A minibinder for a Flavobacterium DNA protection protein

A methionine sat at the heart of this site, its flexible, oily side chain projecting from a helix beside a phenylalanine and just past a short polar loop. It belonged to our target, the DNA starvation/stationary phase protection protein of Flavobacterium sp.

The target sequence was: MEAKIGLPKKDLTKSIDDLTVLLANEMILYVKTRKFHWNISGNSFMELHKLFEQHYNSLAKTADEVAERISALGGNAIGSMKNFLKHGEIEENTKDSNTQKQMLDELLEDHQKTMVQIRKAIDEIGDKSNDVVTEDFLTGILKMHENISWQLRKYTN

The starting binder, a miniprotein of 92 residues, was: SGSSAEYKALSDEELRERIEETFEELDELAESITDPALKKDLEDMIANARELLETTDDLAEFLETLEYAKRHYERKKAISERKEAAEKKKGQ

All the structures were computed, and whether a change helped or hurt binding was likewise a prediction that no experiment checked.

The methionine was the target's Met46, in a helical stretch with Phe45, Glu47, His49 and Lys50. The loop ran from Ile40 to Ser44, preceded by Trp38 and Asn39. The binder faced this surface with its third and fourth helices. At each step, a script mutated the incumbent, meaning the leading design at that point, and the variant was compared with it.

Step 1. Tyr73→His, in the binder's fourth helix, was predicted to be about equivalent to the incumbent. The tyrosine had hydrogen bonded to the backbone of target Gly42, whereas the histidine lay against target Phe45. Binder Asp41 and His72 also lost hydrogen bonds to the loop, while binder Met45 reached target Met46. The new packing may have offset the lost bonds, and the starting design stayed.

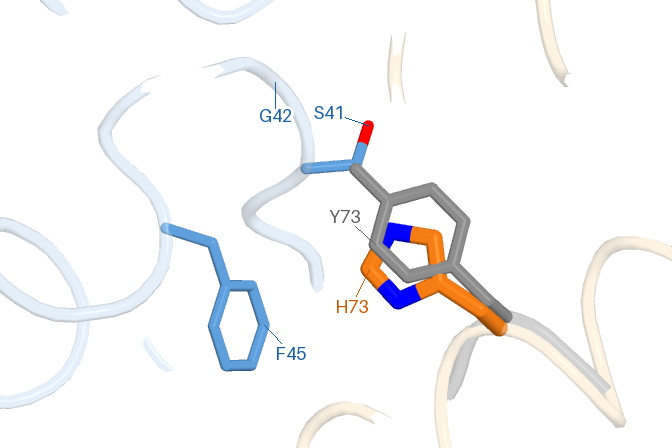
Tyr73→His near target Ser41, Gly42 and Phe45, with the old side chain in gray, the new one in orange and the target's residues in blue. The close-ups each come from a single predicted structure, whose polar contacts are dashed; the text counts only contacts that most of the models share.

Step 2. Met45→Thr + Phe62→Tyr + Tyr73→His gave a worse binder, by prediction. In the third helix, Thr45 kept the methionine's contact with target Phe45 and added a hydrogen bond to the target's Gly42 backbone. In the fourth, Tyr62 still met target Met46, but His73 only grazed target Ser41. Binder Asn48 lost its bond to the loop backbone. Since His73 had been neutral alone, suspicion fell on the other mutations, or on the combination.

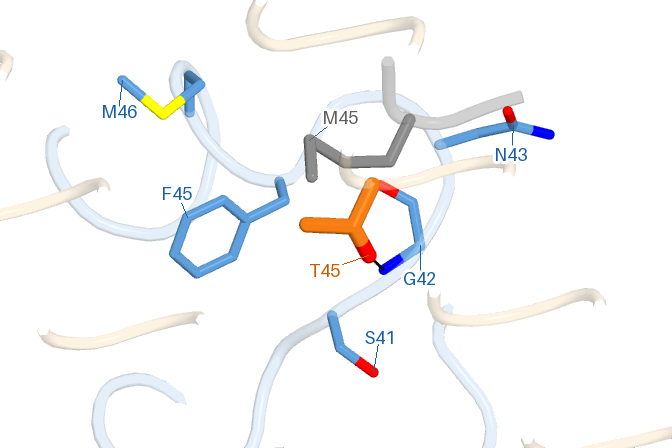
Met45→Thr beside target Gly42, Asn43, Phe45 and Met46.

Step 3. After Asp41→Glu + Met45→Glu + Leu66→Arg, the binder was expected to suffer a large loss in affinity. The model could no longer place it reliably. Asp41 had bonded to the target's Gly42 backbone, while Met45 and Leu66 had covered target Phe45 and Met46. Burying charges against those nonpolar side chains was a plausible cause, though no mutation was isolated.

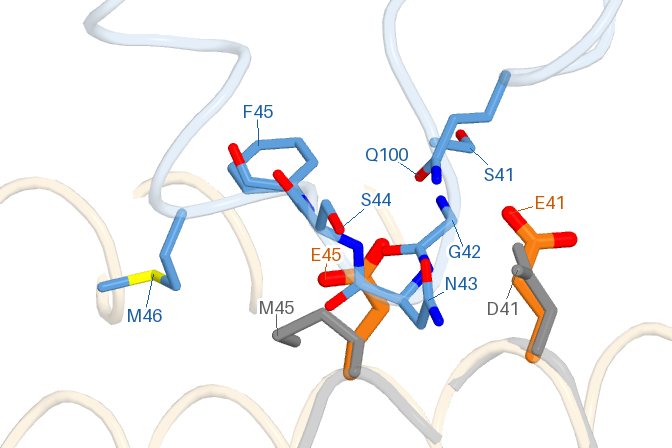
Met45→Glu and Asp41→Glu, laid onto the earlier pose, near target Ser41 through Met46.

Step 4. Against the target, the Gly2→Phe + Leu52→Phe + Tyr68→Phe variant performed worse than the incumbent in the calculation. Position 2, in the binder's opening loop, made no lasting contact either way. Phe52, in the third helix, touched target Met46 and Glu47 as leucine had. Phe68, in the fourth, stayed against target Phe45 and His49 but lacked the hydroxyl that had bonded to the target's Trp38 backbone. That bond was an obvious suspect, although the bulkier residue at 52 could also have mattered.

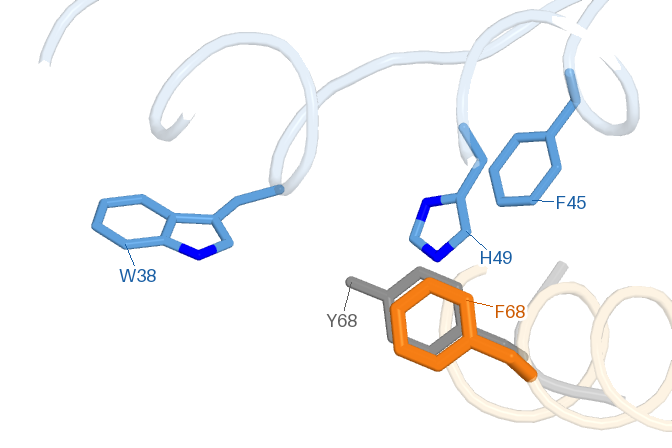
Tyr68→Phe with target Trp38, Phe45 and His49.

Step 5. In the Asn48→Arg + Leu66→Asp + Tyr68→Glu variant, the modelled interaction was weakened. In the third helix, Arg48 formed a salt bridge with target Glu47 but gave up asparagine's hydrogen bond to the target's Asn43 backbone. Asp66 set a charge against target Met46. Glu68 lost the bond to target Trp38 and scarcely reached Phe45 and His49. The salt bridge apparently could not pay for the rest.

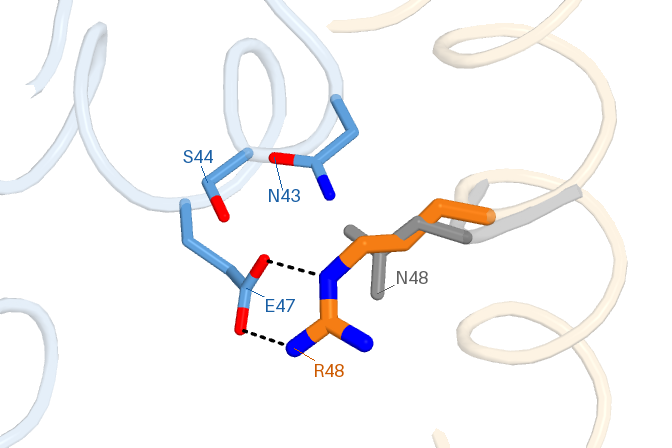
Asn48→Arg with target Asn43, Ser44 and Glu47.

Step 6. Ser1→Trp came out about level with the incumbent in predicted binding. Neither residue, at the binder's very tip, held any contact with the target, so the large ring presumably had nothing to act on. It was not kept.

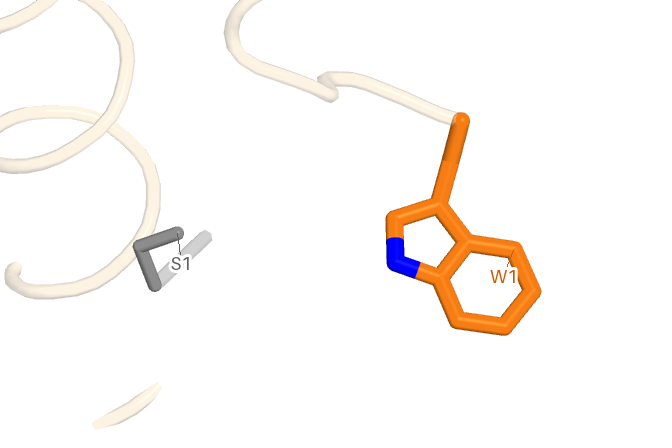
Ser1→Trp, with the old binder laid onto the new pose and no target residue near enough to draw.

Step 7. Asp44→Asn + Leu66→Glu + Ala69→Gln made a far worse binder, according to the prediction. No dependable arrangement of the complex emerged. Asp44, in the third helix, had rested on target Asn43, and Leu66 and Ala69, in the fourth, on target Met46 and Phe45. A charge at 66 or crowding at 69 might have spoiled that nonpolar fit, but the effects could not be separated.

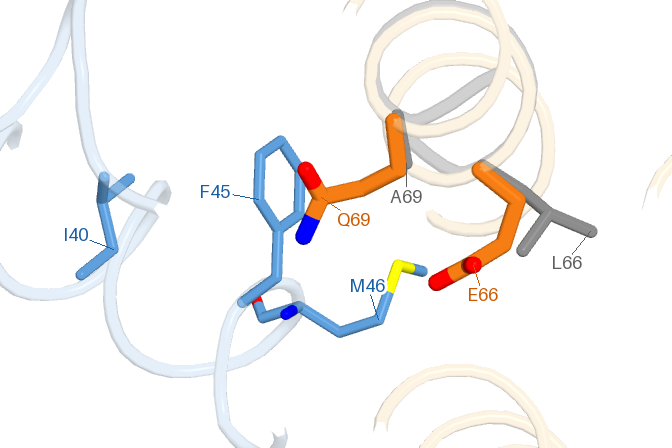
Ala69→Gln and Leu66→Glu, laid onto the earlier pose, with target Ile40, Phe45 and Met46.

Step 8. After Met45→Asn + Leu52→Lys + Ala69→Leu, computed affinity fell far below the incumbent's. Here too the binder's placement was uncertain. Met45 and Leu52 had offered hydrocarbon to target Phe45 and Met46, and both became polar. Leucine at 69 was nonpolar but much larger than alanine, which hinted that room beside target Phe45 could be limited.

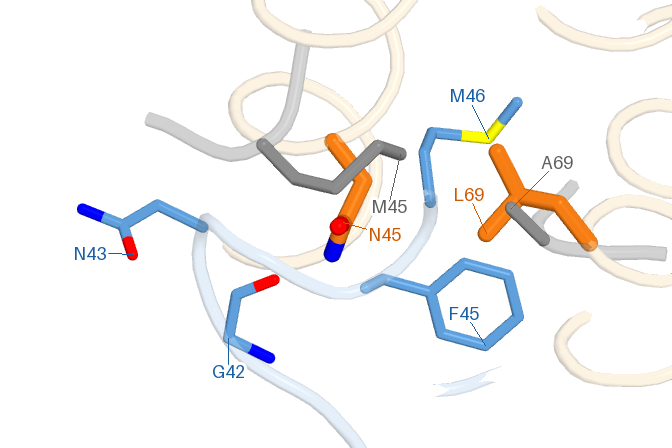
Met45→Asn and Ala69→Leu with target Gly42, Asn43, Phe45 and Met46.

Step 9. The Phe62→Arg variant was predicted to perform worse than the incumbent against the target. Arginine still lay along target Met46, while binder Lys76 lost contact with target Ser41. Aromatic rings associate well with methionine's sulfur and methyl group, and a flexible, charged chain was probably a poor substitute.

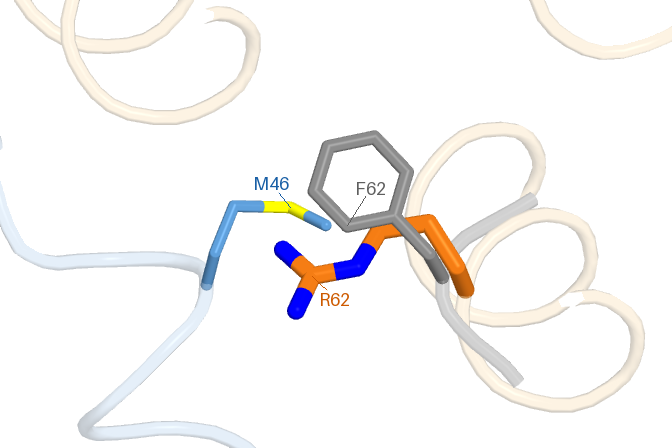
Phe62→Arg beside target Met46.

Step 10. With Phe62→Gln, the computed interaction was weakened. The neutral glutamine only brushed target Met46, where the ring had sat firmly. Binder Met45 picked up a contact with that methionine, evidently without making up the difference. So charge alone seemed not to explain the trouble at 62.

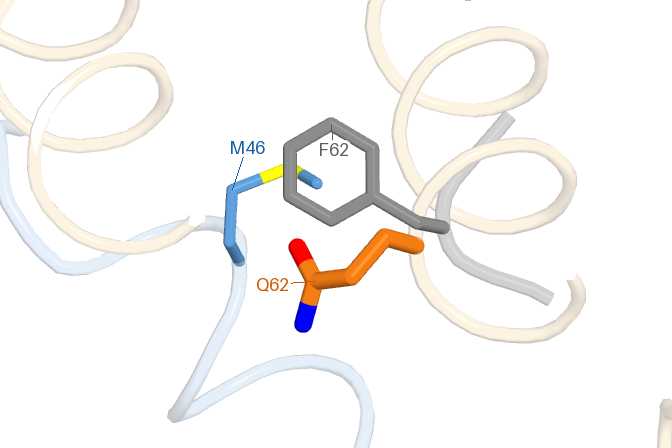
Phe62→Gln beside target Met46.

Step 11. Thr65→Tyr, in the fourth helix, compared unfavorably with the incumbent in predicted binding. Threonine had touched only target Met46. Tyrosine kept that contact, spread over target His49 and Lys50, and hydrogen bonded to target Glu53. These contacts did not explain the loss, and showed that a longer reach need not mean a better design.

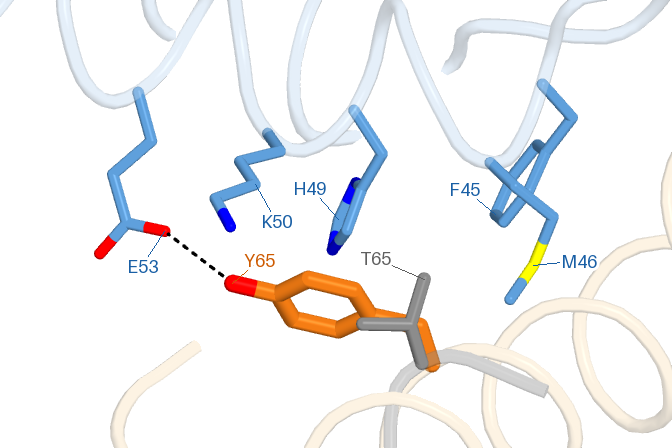
Thr65→Tyr with target Phe45, Met46, His49, Lys50 and Glu53.

Step 12. Phe62→Leu yielded what was modelled as a worse binder. Leucine was nonpolar, yet it made only glancing contact with target Met46, and binder His72 lost its bond to target Ser41. Together with arginine and glutamine, this suggested that the position needed the size and flat face of phenylalanine.

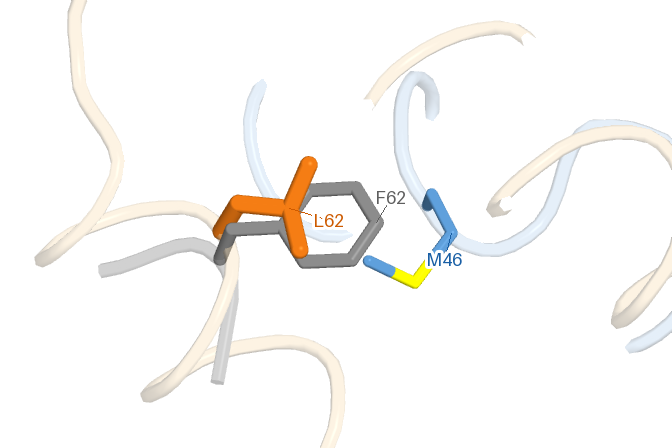
Phe62→Leu beside target Met46.

Step 13. After Tyr68→Asn + His72→Asp + Tyr73→Ala, all in the fourth helix, the predicted loss in affinity was large. The original rings had hydrogen bonded to the target backbone at Trp38, Ile40 and Gly42. Without them, the binder adopted a different pose. Asn68 met target Arg119, and Asp72 formed a salt bridge with that arginine while lying near target Leu142 and the like-charged Glu146. Ala73 had no steady partner. The rings, as a group, seemed to have anchored the binder at the loop.

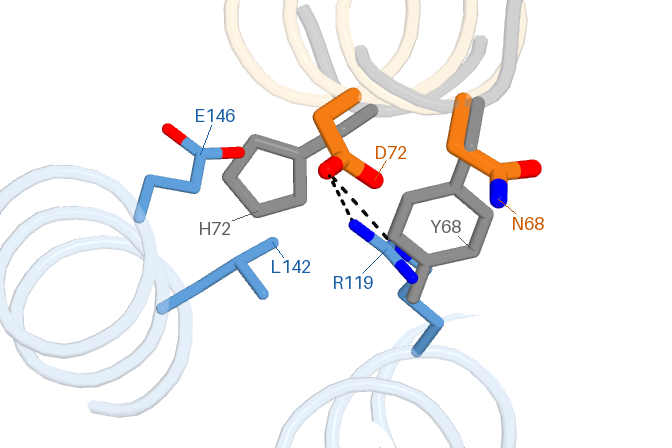
His72→Asp and Tyr68→Asn, with the old binder laid onto the new pose, near target Arg119, Leu142 and Glu146.

Step 14. The Asp41→Asn variant, altered in the third helix, performed better than the incumbent in the prediction and replaced it. Both residues hydrogen bonded to the backbone of target Gly42, and the only contact to change was that binder Lys76 eased away from target Ser41. The contacts therefore did not explain the gain. One possibility was that a neutral amide cost less to strip of water than a carboxylate.

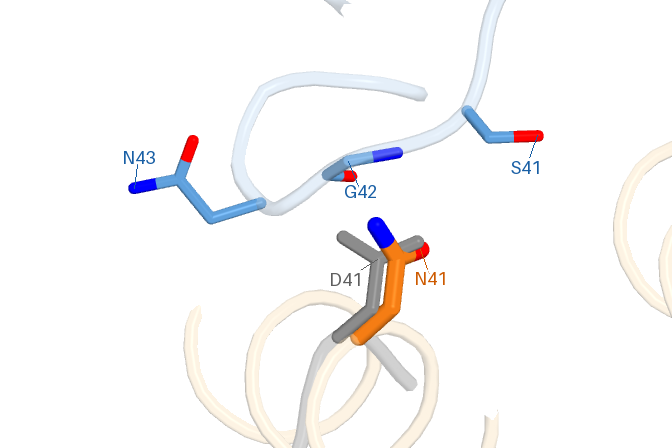
Asp41→Asn with target Ser41, Gly42 and Asn43.

Step 15. In the Lys83→Glu variant, the predicted interaction was essentially preserved. This position lay farther along the fourth helix and made no lasting target contact with either charge. The Asn41 design remained the incumbent.

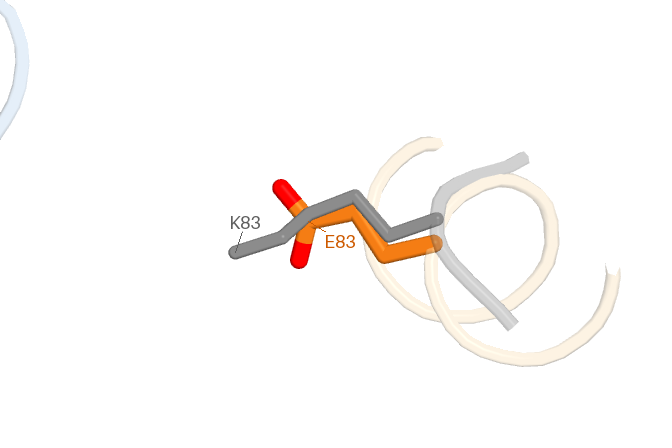
Lys83→Glu, with no target residue near enough to draw.

Step 16. Thr65→Ile + Ala69→Gly + Lys76→Leu was computed to bind better than the incumbent, and all three mutations were carried forward. Isoleucine extended threonine's contact with target Met46 to Phe45 and His49. Gly69 drew back from target Phe45, and Leu76, like the lysine, only skimmed target Ser41. Binder His72 let go of target Ser41 and Phe45 and gained a bond to the Asn39 backbone. A compact nonpolar residue at 65 may have fitted where tyrosine had not, perhaps helped by space at 69, but the credit belonged to the set.

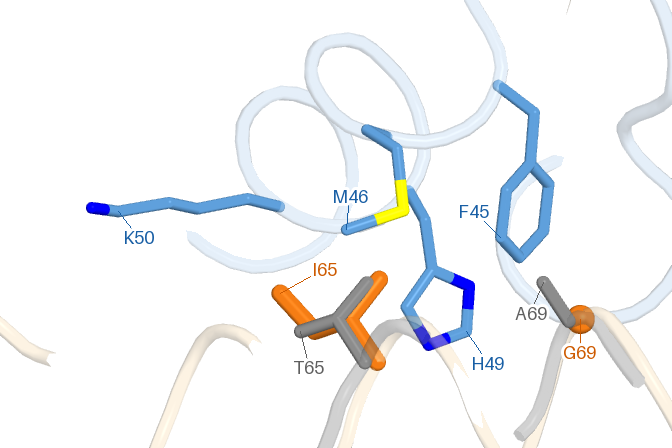
Thr65→Ile and Ala69→Gly with target Phe45, Met46, His49 and Lys50.

Step 17. Phe62→Ile + Leu66→Val + His72→Gln produced a far worse predicted binder, for which no trustworthy pose was found. Both fourth-helix residues covering target Met46 had shrunk, and the histidine that bonded to the target's Asn39 and Ile40 backbone was gone. The nonpolar patch and the loop may have been loosened together.

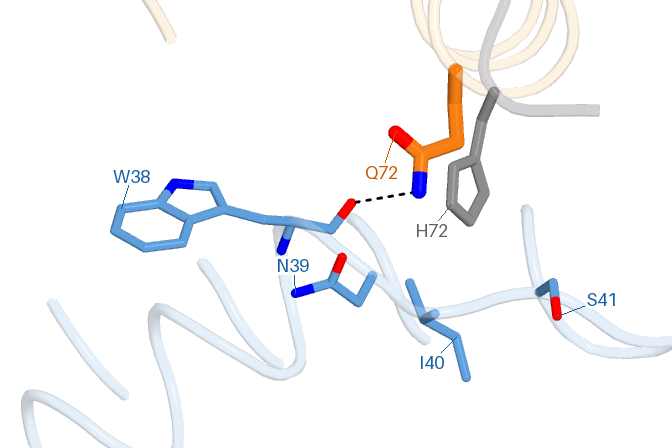
His72→Gln with target Trp38, Asn39, Ile40 and Ser41.

Step 18. After Leu52→Glu, the binder was expected to lose affinity relative to the incumbent. Leucine, in the third helix, had spanned target Met46 and Glu47. Glutamate left the methionine and put its negative charge beside Glu47, which also lost its hydrogen bond from binder Asn48. Repulsion and lost nonpolar cover probably both contributed.

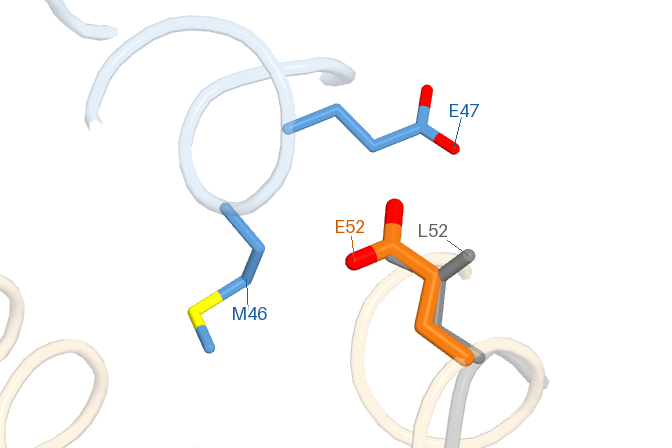
Leu52→Glu with target Met46 and Glu47.

The best design overall was the one from step 16, carrying Asp41→Asn + Thr65→Ile + Ala69→Gly + Lys76→Leu. It was predicted to bind far better than the start, with a confidently modelled interface.

Its sequence was: SGSSAEYKALSDEELRERIEETFEELDELAESITDPALKKNLEDMIANARELLETTDDLAEFLEILEYGKRHYERLKAISERKEAAEKKKGQ

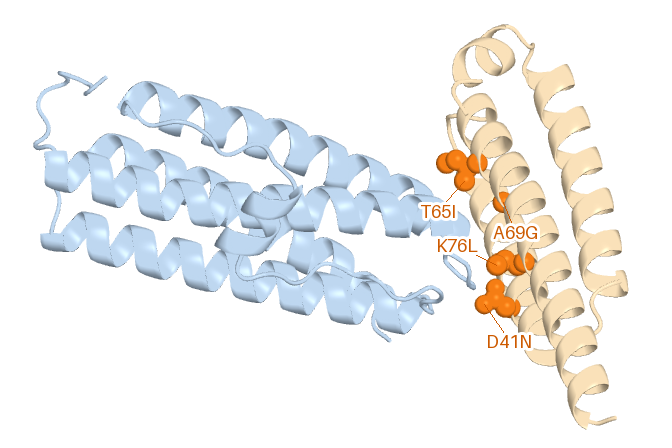
The final complex, with the target in pale blue, the binder in pale orange and the side chains that differ from the start as orange spheres.

What, then, did this target want? The predictions favored nonpolar cover for its Phe45 and Met46, supplied by binder Met45, Ala49, Leu52, Phe62, Ile65 and Leu66. The evidence was clearest for phenylalanine at 62 and leucine at 52. Isoleucine at 65 and glycine at 69 were supported only jointly, along with Leu76.

Around that patch, the predictions favored neutral hydrogen bonds to the target's backbone: binder Asn41 to Gly42, Asn48 to Asn43, Tyr68 to Trp38, and His72 to Asn39 and Ile40. Binder Tyr73 also bonded to Gly42, though histidine served about as well there when tried alone. At the edge, binder Glu61 paired with target Lys50, a salt bridge whose worth was never tested directly.

The predictions argued against charged or polar residues over the nonpolar patch, an acid at 52 facing target Glu47, tyrosine at 65, and removing the rings at 68, 72 and 73 together. Less certainly, they disfavored anything bulky at 69.